# Mutational analysis of a minibinder against a DUF3168 domain-containing protein

Target, a DUF3168 domain-containing protein: MITDTQWLLRAVTAELEQAGIAQCVTAPNVLTYEAALADLNQYPASVIFVLPGALNVSHDIEGGMPIKADISREVTLFISAAATGVPGGDMDTANHMTDRVLQKLMWNSLGQDGLVICKPRTAAPLSIVWEDAPGRAVWTMTVEVTSFETEF

Starting design, a 65-residue helical minibinder: MTKYERLAAKGARRYLRAMRRRGRDMREAGRDVLGFYVRQFAPEPGFTAQDVRNMAAMVEELLAQ

A model of the two together, with the target as the first chain:
Amino acid sequence: MITDTQWLLRAVTAELEQAGIAQCVTAPNVLTYEAALADLNQYPASVIFVLPGALNVSHDIEGGMPIKADISREVTLFISAAATGVPGGDMDTANHMTDRVLQKLMWNSLGQDGLVICKPRTAAPLSIVWEDAPGRAVWTMTVEVTSFETEF
Amino acid sequence: MTKYERLAAKGARRYLRAMRRRGRDMREAGRDVLGFYVRQFAPEPGFTAQDVRNMAAMVEELLAQ
């Protein structure tokens, strides 16, 4: 469930792999965007990195049983077209990949029959840092994943 | 039926079945699951008061089963 970070990242990865957009890399231990970007250089083809994001809890966990909460976790995606060696990279492909990711994840339940809900929230191309970099076009997307959890 | 209603119906059915199996207060379970979906959909521009009424009616139907 989404209270398990590893499960969540693998579940999102599985949905994106099913869509066949690009190879996916689950990166549960990445601490900074710079580290994630460095890891992208190990993958010359199109690739999607699935990274952990913020955790938010609402409707406080009750003492005793049942324990109930809305749990919201963010998952960060780096959606990268293949390396081109040309500054700016293949933005047309990165745009298309991002559109496909949006279509796949919007309202997706991650196999949980509506008890888990994915909502892509924001997406933006990575800015100036990549203009002079190794020719990758990359979008970052934040996906909010929410569930109503009982019995922690 | 809207996309909101379809998603909520699947999740509410699964949730309420689990709560009934566990012997929980079904009126509370119904309010809780309805509240969850209303909170998820309320920010969406196409979500209306009629959607809330439709989902409430669907939860009542599920509670009656």
């Amino acid at each position: 469930m989404i209270t398990d970070t590893q499960w969540l990242l693998r579940a999102v990865t599985a949905e994106l792999e099913q869509a066949g957009i690009a190879q996916c890399v689950t990166a549960p231990n990445v601490l900074t965007y710079e580290a994630a970007l460095a890891d992208l250089n190990q993958y010359p083809a199109s690739v999607i990195f699935v990274l952990p994001g913020a955790l938010n809890v609402s409707h406080d966990i009750e003492g005793g049983m049942p324990i109930k909460a809305d749990i919201s976790r963010e998952v960060t995606l780096f959606i990268s077209a293949a390396a081109t060696g040309v500054p700016g990279g293949d933005m047309d492909t990165a745009n298309h990949m991002t559109d496909r990711v949006l279509q796949k994840l919007m309202w997706n339940s991650l196999g949980q029959d509506g008890l888990v809900i994915c909502k892509p929230r924001t997406a933006a191309p990575l800015s100036i840092v990549w203009e002079d970099a190794p020719g990758r076009a990359v979008w970052t997307m934040t996906v909010e994943v929410t569930s109503f959890e009982t019995e922690f | 039926m809207t996309k909101y209603e379809r998603l909520a119906a699947k999740g509410a059915r699964r949730y309420l079945r689990a709560m009934r199996r566990r012997g929980r207060d079904m009126r509370e379970a119904g309010r809780d699951v309805l509240g969850f979906y209303v909170r998820q959909f309320a920010p969406e521009p196409g979500f209306t008061a009629q959607d809330v009424r439709n989902m409430a009616a669907m939860v009542e139907e599920l509670l009656a089963q």

The site combines a surface of target strands, including D70, L115, I117, K119, T146 and F148, with loop residues such as K68, W107, D113, G114 and E151. In the starting design, binder helix 1 runs past W107 and the D113 loop, while helix 2 lies across the strands. All structures here are computed, and the effects on binding are predictions that no experiment has checked.

Each trial mutates the incumbent, the best design so far, and is compared with it.

## 1. F36Y

F36Y is predicted to be deleterious. Binder F36, on helix 2, packs against target D70, I117, T146, S147 and F148. Tyrosine keeps these contacts and adds hydrogen bonds to the backbone of L115 and T146. The new bonds may not repay the cost of removing a hydroxyl from water and fitting it into this enclosed site.

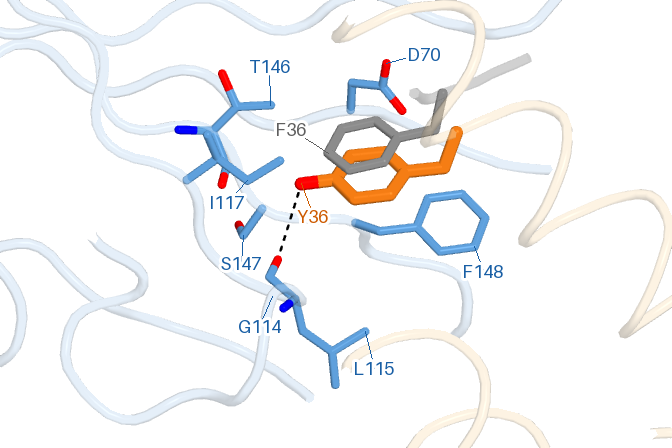
F36Y among target D70, L115, I117, T146 and F148, with the old side chain in gray, the new one in orange and target residues in blue. Here and below, any dashes link polar atoms that lie close in one sampled model; the discussion ignores those that don't recur across predictions.

## 2. R14K

R14K, on helix 1, is also predicted to be deleterious. The arginine forms a salt bridge with target D113 and packs against D113 and L115. Lysine retains the bridge and the L115 contact but no longer packs on D113, which suggests that the broad guanidinium group offers this loop more than charge alone.

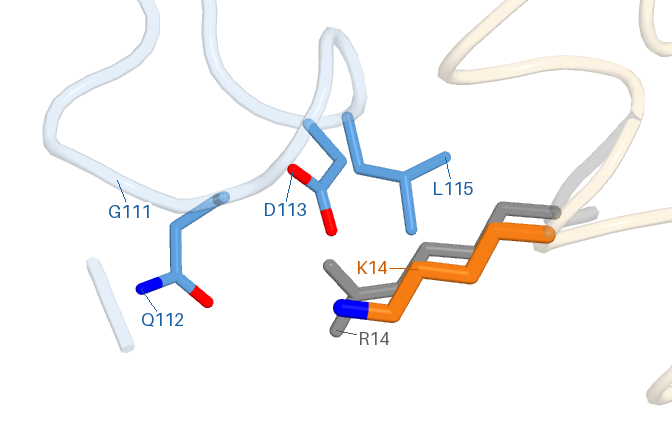
R14K beside target Q112, D113 and L115.

## 3. L7V

The predicted effect of L7V is neutral. Binder L7 extends from helix 1 to target G114 and I117, which the shorter valine only grazes. That packing apparently contributes little, and the incumbent keeps its leucine.

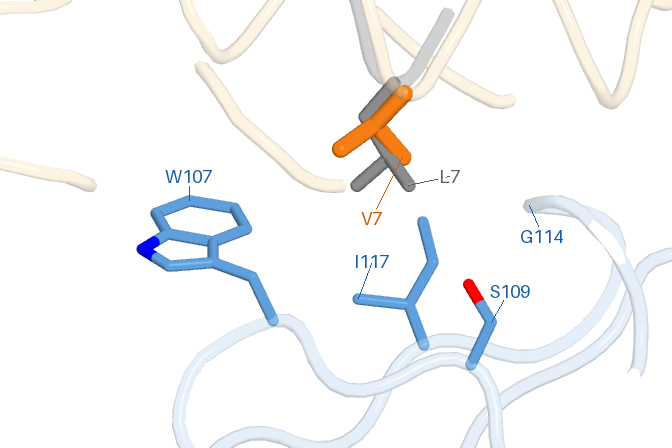
L7V near target W107, G114 and I117.

## 4. L7H+D32A

Together, L7H+D32A are predicted to be deleterious. Histidine takes over the leucine's contacts with target G114 and I117. On helix 2, alanine still packs against target K68 and F148 but cannot form the aspartate's salt bridge to K68. Losing that bridge is a plausible cost, although the two mutations cannot be judged separately here.

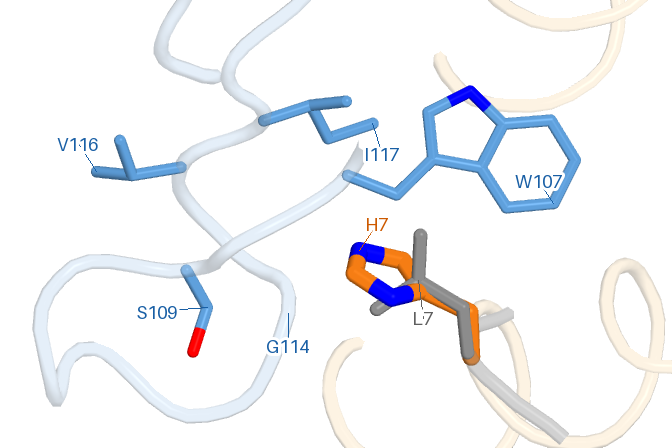
L7H near target W107, G114 and I117.

## 5. E44Q

E44Q, in the loop after helix 2, is predicted to be deleterious. Glutamine packs against target W107 as glutamate does, but the backbone of binder Q40 loses its hydrogen bond to target K119. The negative charge may help position this segment, since target R121 lies nearby.

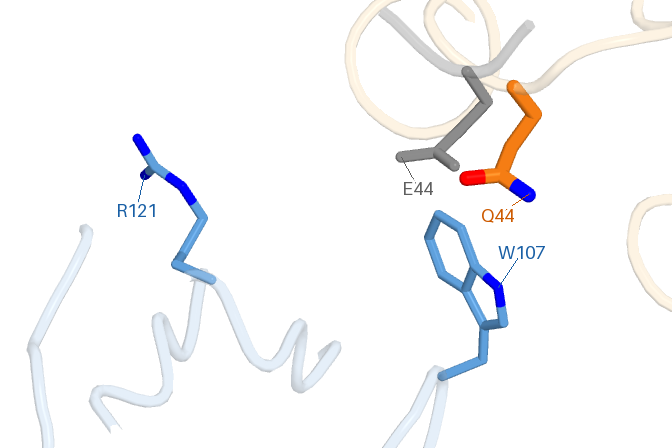
E44Q with target W107 and R121.

## 6. E28L

E28L is predicted to be neutral. Binder E28, on helix 2, forms a salt bridge with target K68, whereas leucine makes no persistent contact. Binder D32 also loses its bridge to K68, while V33 gains packing on target F148. Either that packing compensates or the bridges are worth little. The mutation is not retained.

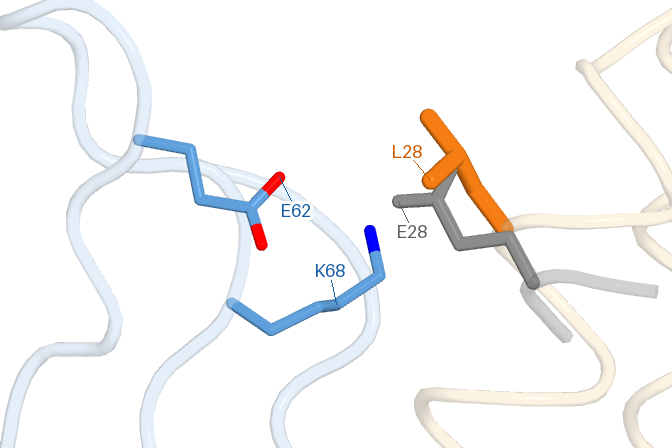
E28L near target E62 and K68.

## 7. E44R

The charge reversal E44R is predicted to be deleterious. Arginine still packs against target W107, but the hydrogen bond from the binder Q40 backbone to target K119 disappears, as with E44Q. Binder K3 and D32 also lose packing on W107 and F148, respectively. Both substitutions are consistent with a preference for an acidic residue near target R121.

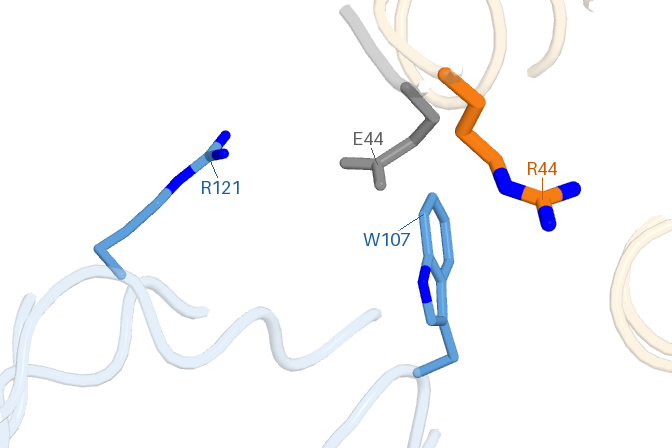
E44R with target W107 and R121.

## 8. R39Q

R39Q is predicted to be strongly deleterious. In the incumbent, R39 on helix 2 forms a salt bridge with target D70. Glutamine is shorter and uncharged, and the variant cannot be placed on the target with confidence. The bridge may therefore help fix the orientation of the whole binder.

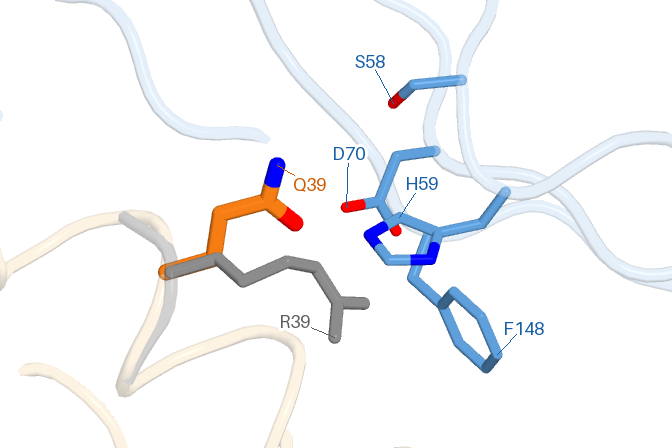
R39Q laid onto the earlier design's pose, near target H59, D70 and F148.

## 9. Y15H+R39Q

The prediction for Y15H+R39Q is strongly deleterious as well. Binder Y15, on helix 1, normally packs against target F148 and T150, but this variant has no reliable binding geometry from which to read contacts. R39Q alone has a similar effect, so Y15H evidently does not rescue it, and its own contribution is unknown.

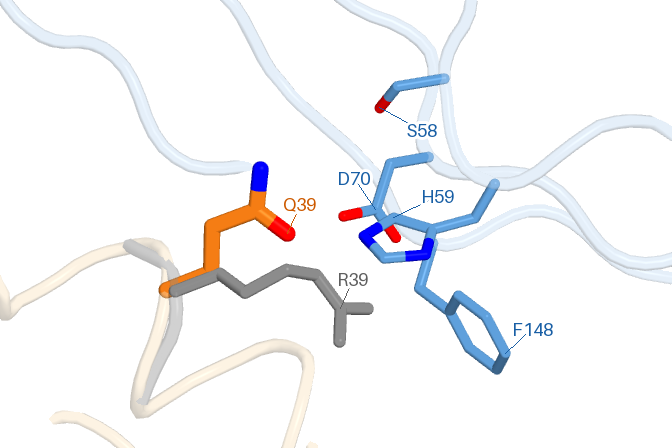
R39Q from the double mutant, laid onto the earlier design's pose near target H59, D70 and F148.

## 10. E28Y

For E28Y, the predicted effect is neutral. Tyrosine finds no lasting partner on the target, and binder positions 28 and 32 again both lose their salt bridges to target K68. Binder R31 gains a bridge to target E62, and V33 packs on F148. Position 28 appears tolerant, perhaps because its neighbors find other contacts. The incumbent stands.

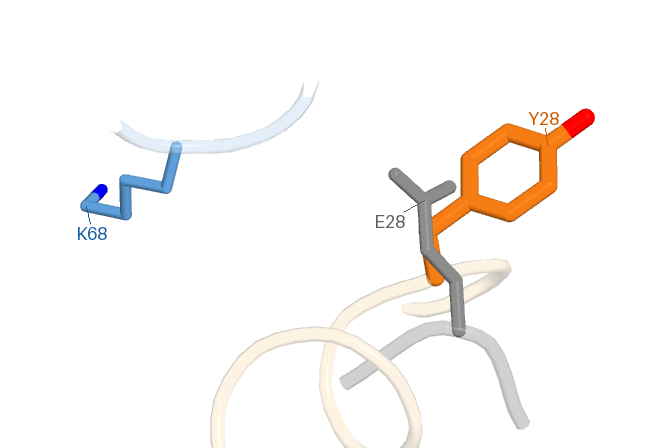
E28Y beside target K68.

## 11. R39K

R39K is predicted to be deleterious, though less so than R39Q. Lysine preserves the salt bridge to target D70, but the bridges from binder R24 to target E151 and from binder E28 to target K68 are lost. Positive charge seems sufficient to keep the binder docked, while arginine's reach and planar end may hold it in a better position.

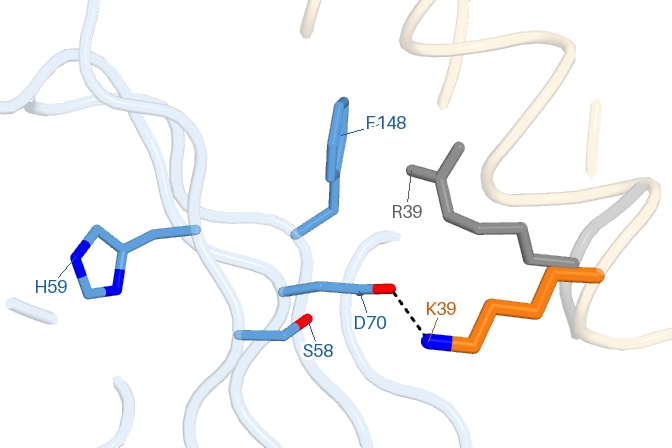
R39K near target H59, D70 and F148.

## 12. R39K+F41V

The combination R39K+F41V is predicted to be deleterious. The lysine now bridges to both D60 and D70 of the target. At the end of helix 2, valine retains the phenylalanine's contact with target W107, but binder E44 leaves W107 and pairs with target R121. The extra salt bridges yield no net advantage, and because R39K is unfavorable alone, the effect of F41V remains unclear.

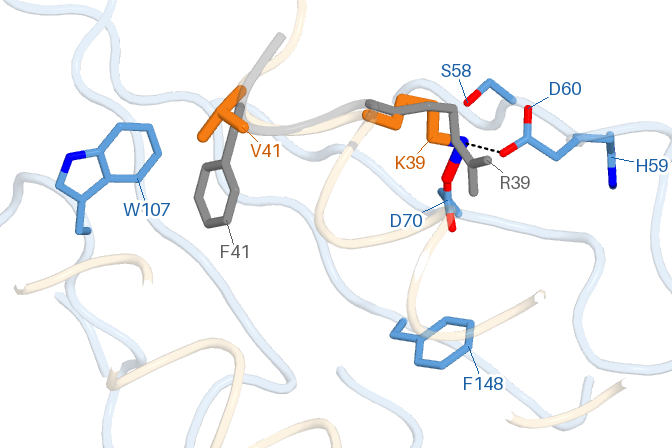
R39K+F41V with target D60, D70, W107 and F148.

## 13. R39L

R39L is predicted to be strongly deleterious. Leucine offers the carboxylate of target D70 neither a charge nor a hydrogen bond, and no dependable placement of the binder emerges. A hydrophobic side chain appears no better able than glutamine to replace the salt bridge.

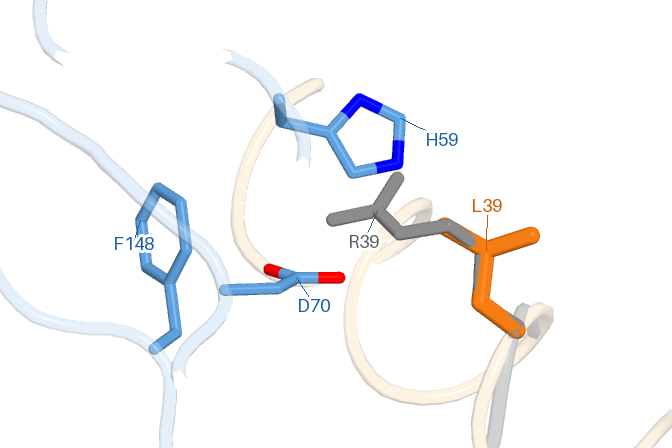
R39L laid onto the earlier design's pose, near target H59, D70 and F148.

## 14. F41Y

Adding a hydroxyl through F41Y is predicted to be deleterious. Both rings pack against target W107, but tyrosine gains no hydrogen bond to the target, and binder L7 loses contact with target I117. An unpaired polar group may sit poorly in this hydrophobic patch.

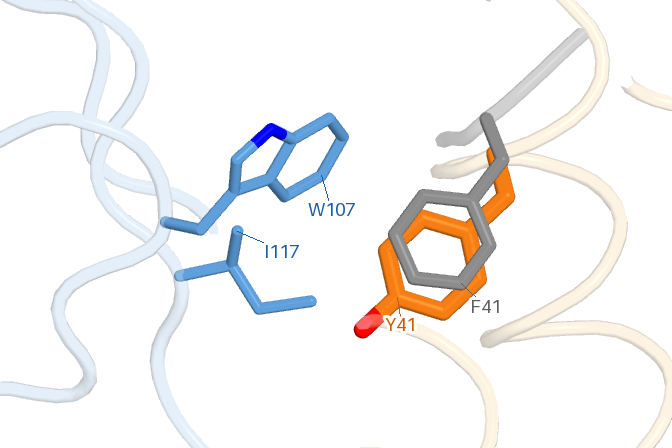
F41Y with target W107 and I117.

## 15. Y15I+R39H

Y15I+R39H is predicted to be strongly deleterious. It replaces the binder ring that packs on target F148 and T150 along with the arginine that pairs with D70, and the modeled arrangement becomes uncertain. Histidine is short and mostly uncharged at neutral pH, so the result fits a need for positive charge at position 39, although Y15I may also contribute.

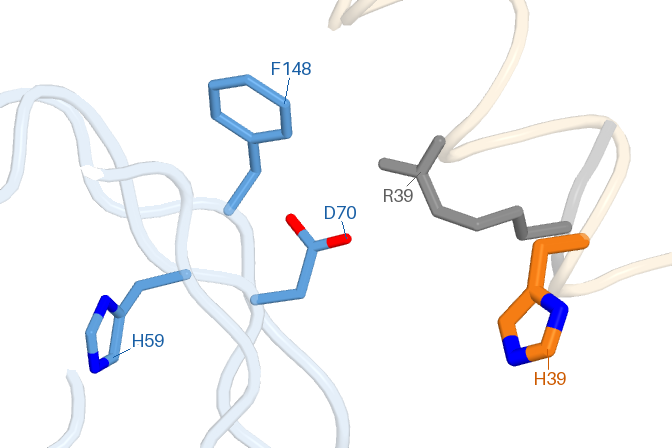
R39H near target H59, D70 and F148.

## 16. L7H+Q50E

L7H+Q50E is predicted to be beneficial. The binder shifts on the target, and H7 packs against target W107 in place of the leucine's contacts with G114 and I117. Binder Y15 gains packing on target G114 and L115, and R14 on G111. In exchange, R14 gives up its salt bridge to target D113, and binder G11 loses its backbone hydrogen bond to that residue.

Position 50, on helix 3, has no sustained target contact before or after. The histidine ring may suit the indole of W107, but neither mutation is tested alone, and L7H with D32A is unfavorable. The pair is carried forward as the new incumbent.

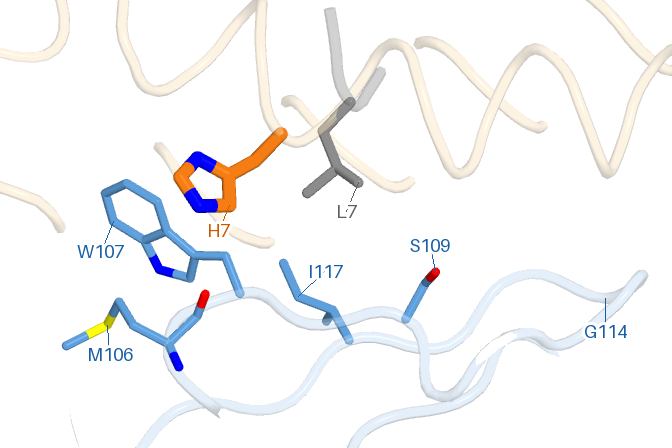
L7H near target W107, S109, G114 and I117.

## 17. R53E

R53E is predicted to be beneficial. Neither arginine nor glutamate at this helix 3 position contacts the target consistently, so the contacts do not explain the gain. Reducing the positive charge of an arginine-rich binder could act indirectly, for example on its fold. R53E joins the incumbent.

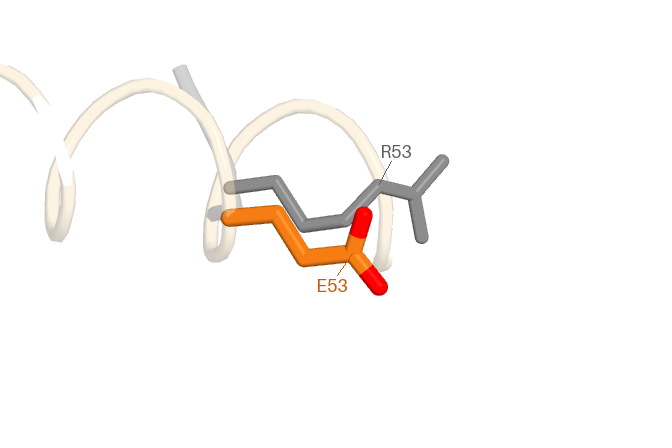
R53E, with no target residue close enough to be drawn.

## 18. G11E

The predicted effect of G11E, on helix 1, is beneficial. Glycine lies only marginally against target L115, and glutamate just brushes S109. The clearer changes occur around it: binder H7 and R14 gain hydrogen bonds to the target backbone at W107 and Q112, respectively, and binder R22 forms a salt bridge with D113. R14 lets go of target G111, and binder F41 of I117. Replacing a flexible glycine may stabilize the helix and reposition its side chains along the loop. G11E is retained.

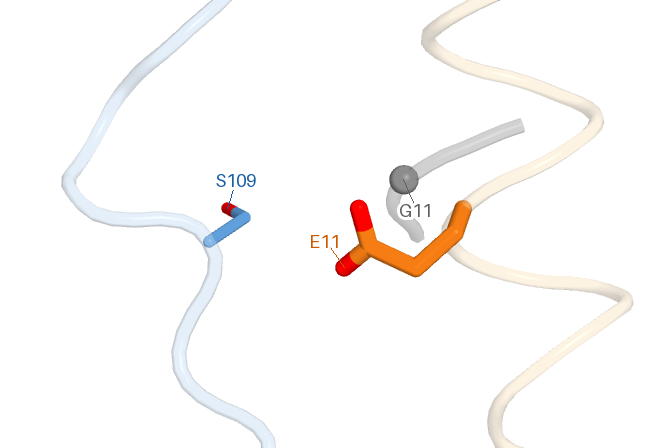
G11E beside target S109.

## The final design and the preferences of the site

The best design carries L7H+G11E+Q50E+R53E. It is predicted to be far better than the starting design, and its interface is modeled with confidence.

Final design: MTKYERHAAKEARRYLRAMRRRGRDMREAGRDVLGFYVRQFAPEPGFTAEDVENMAAMVEELLAQ

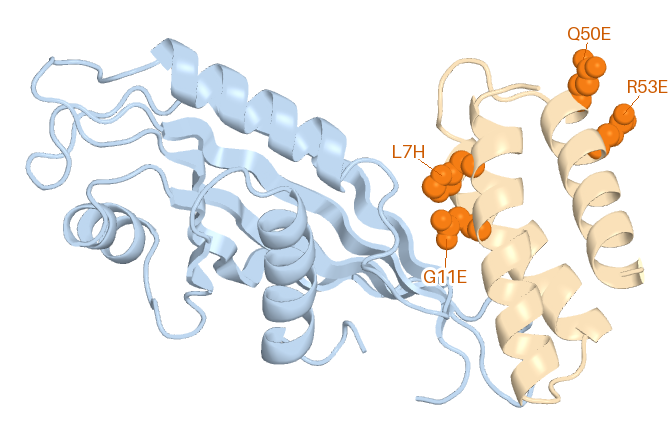
The final complex, with the target in pale blue, the binder in pale orange and side chains that differ from the start as orange spheres.

On the target's strands, the predictions favor a phenylalanine at binder position 36, packed among target L115, V116, I117, T146 and F148, and an arginine at 39 paired with target D70. Position 39 is the most sensitive of those tested: lysine is a poorer substitute, and every variant without a positive charge there loses a well-defined pose. Binder Q40, which is never mutated, adds hydrogen bonds to target D70 and K119.

Around target W107, the predictions favor phenylalanine at binder position 41, glutamate at 44 and, in combination with Q50E, histidine at 7. Along the D113 loop, arginine is preferred to lysine at 14, and in the final model it bonds to the target backbone while binder R21 and R22 pair with D113. Glutamate is preferred to glycine at 11 and, away from the interface, to arginine at 53. Position 28 tolerates uncharged side chains despite its salt bridge to target K68.

The predictions argue against adding a hydroxyl at 36 or 41, neutralizing or reversing the charge at 44, and above all removing the positive charge that faces target D70.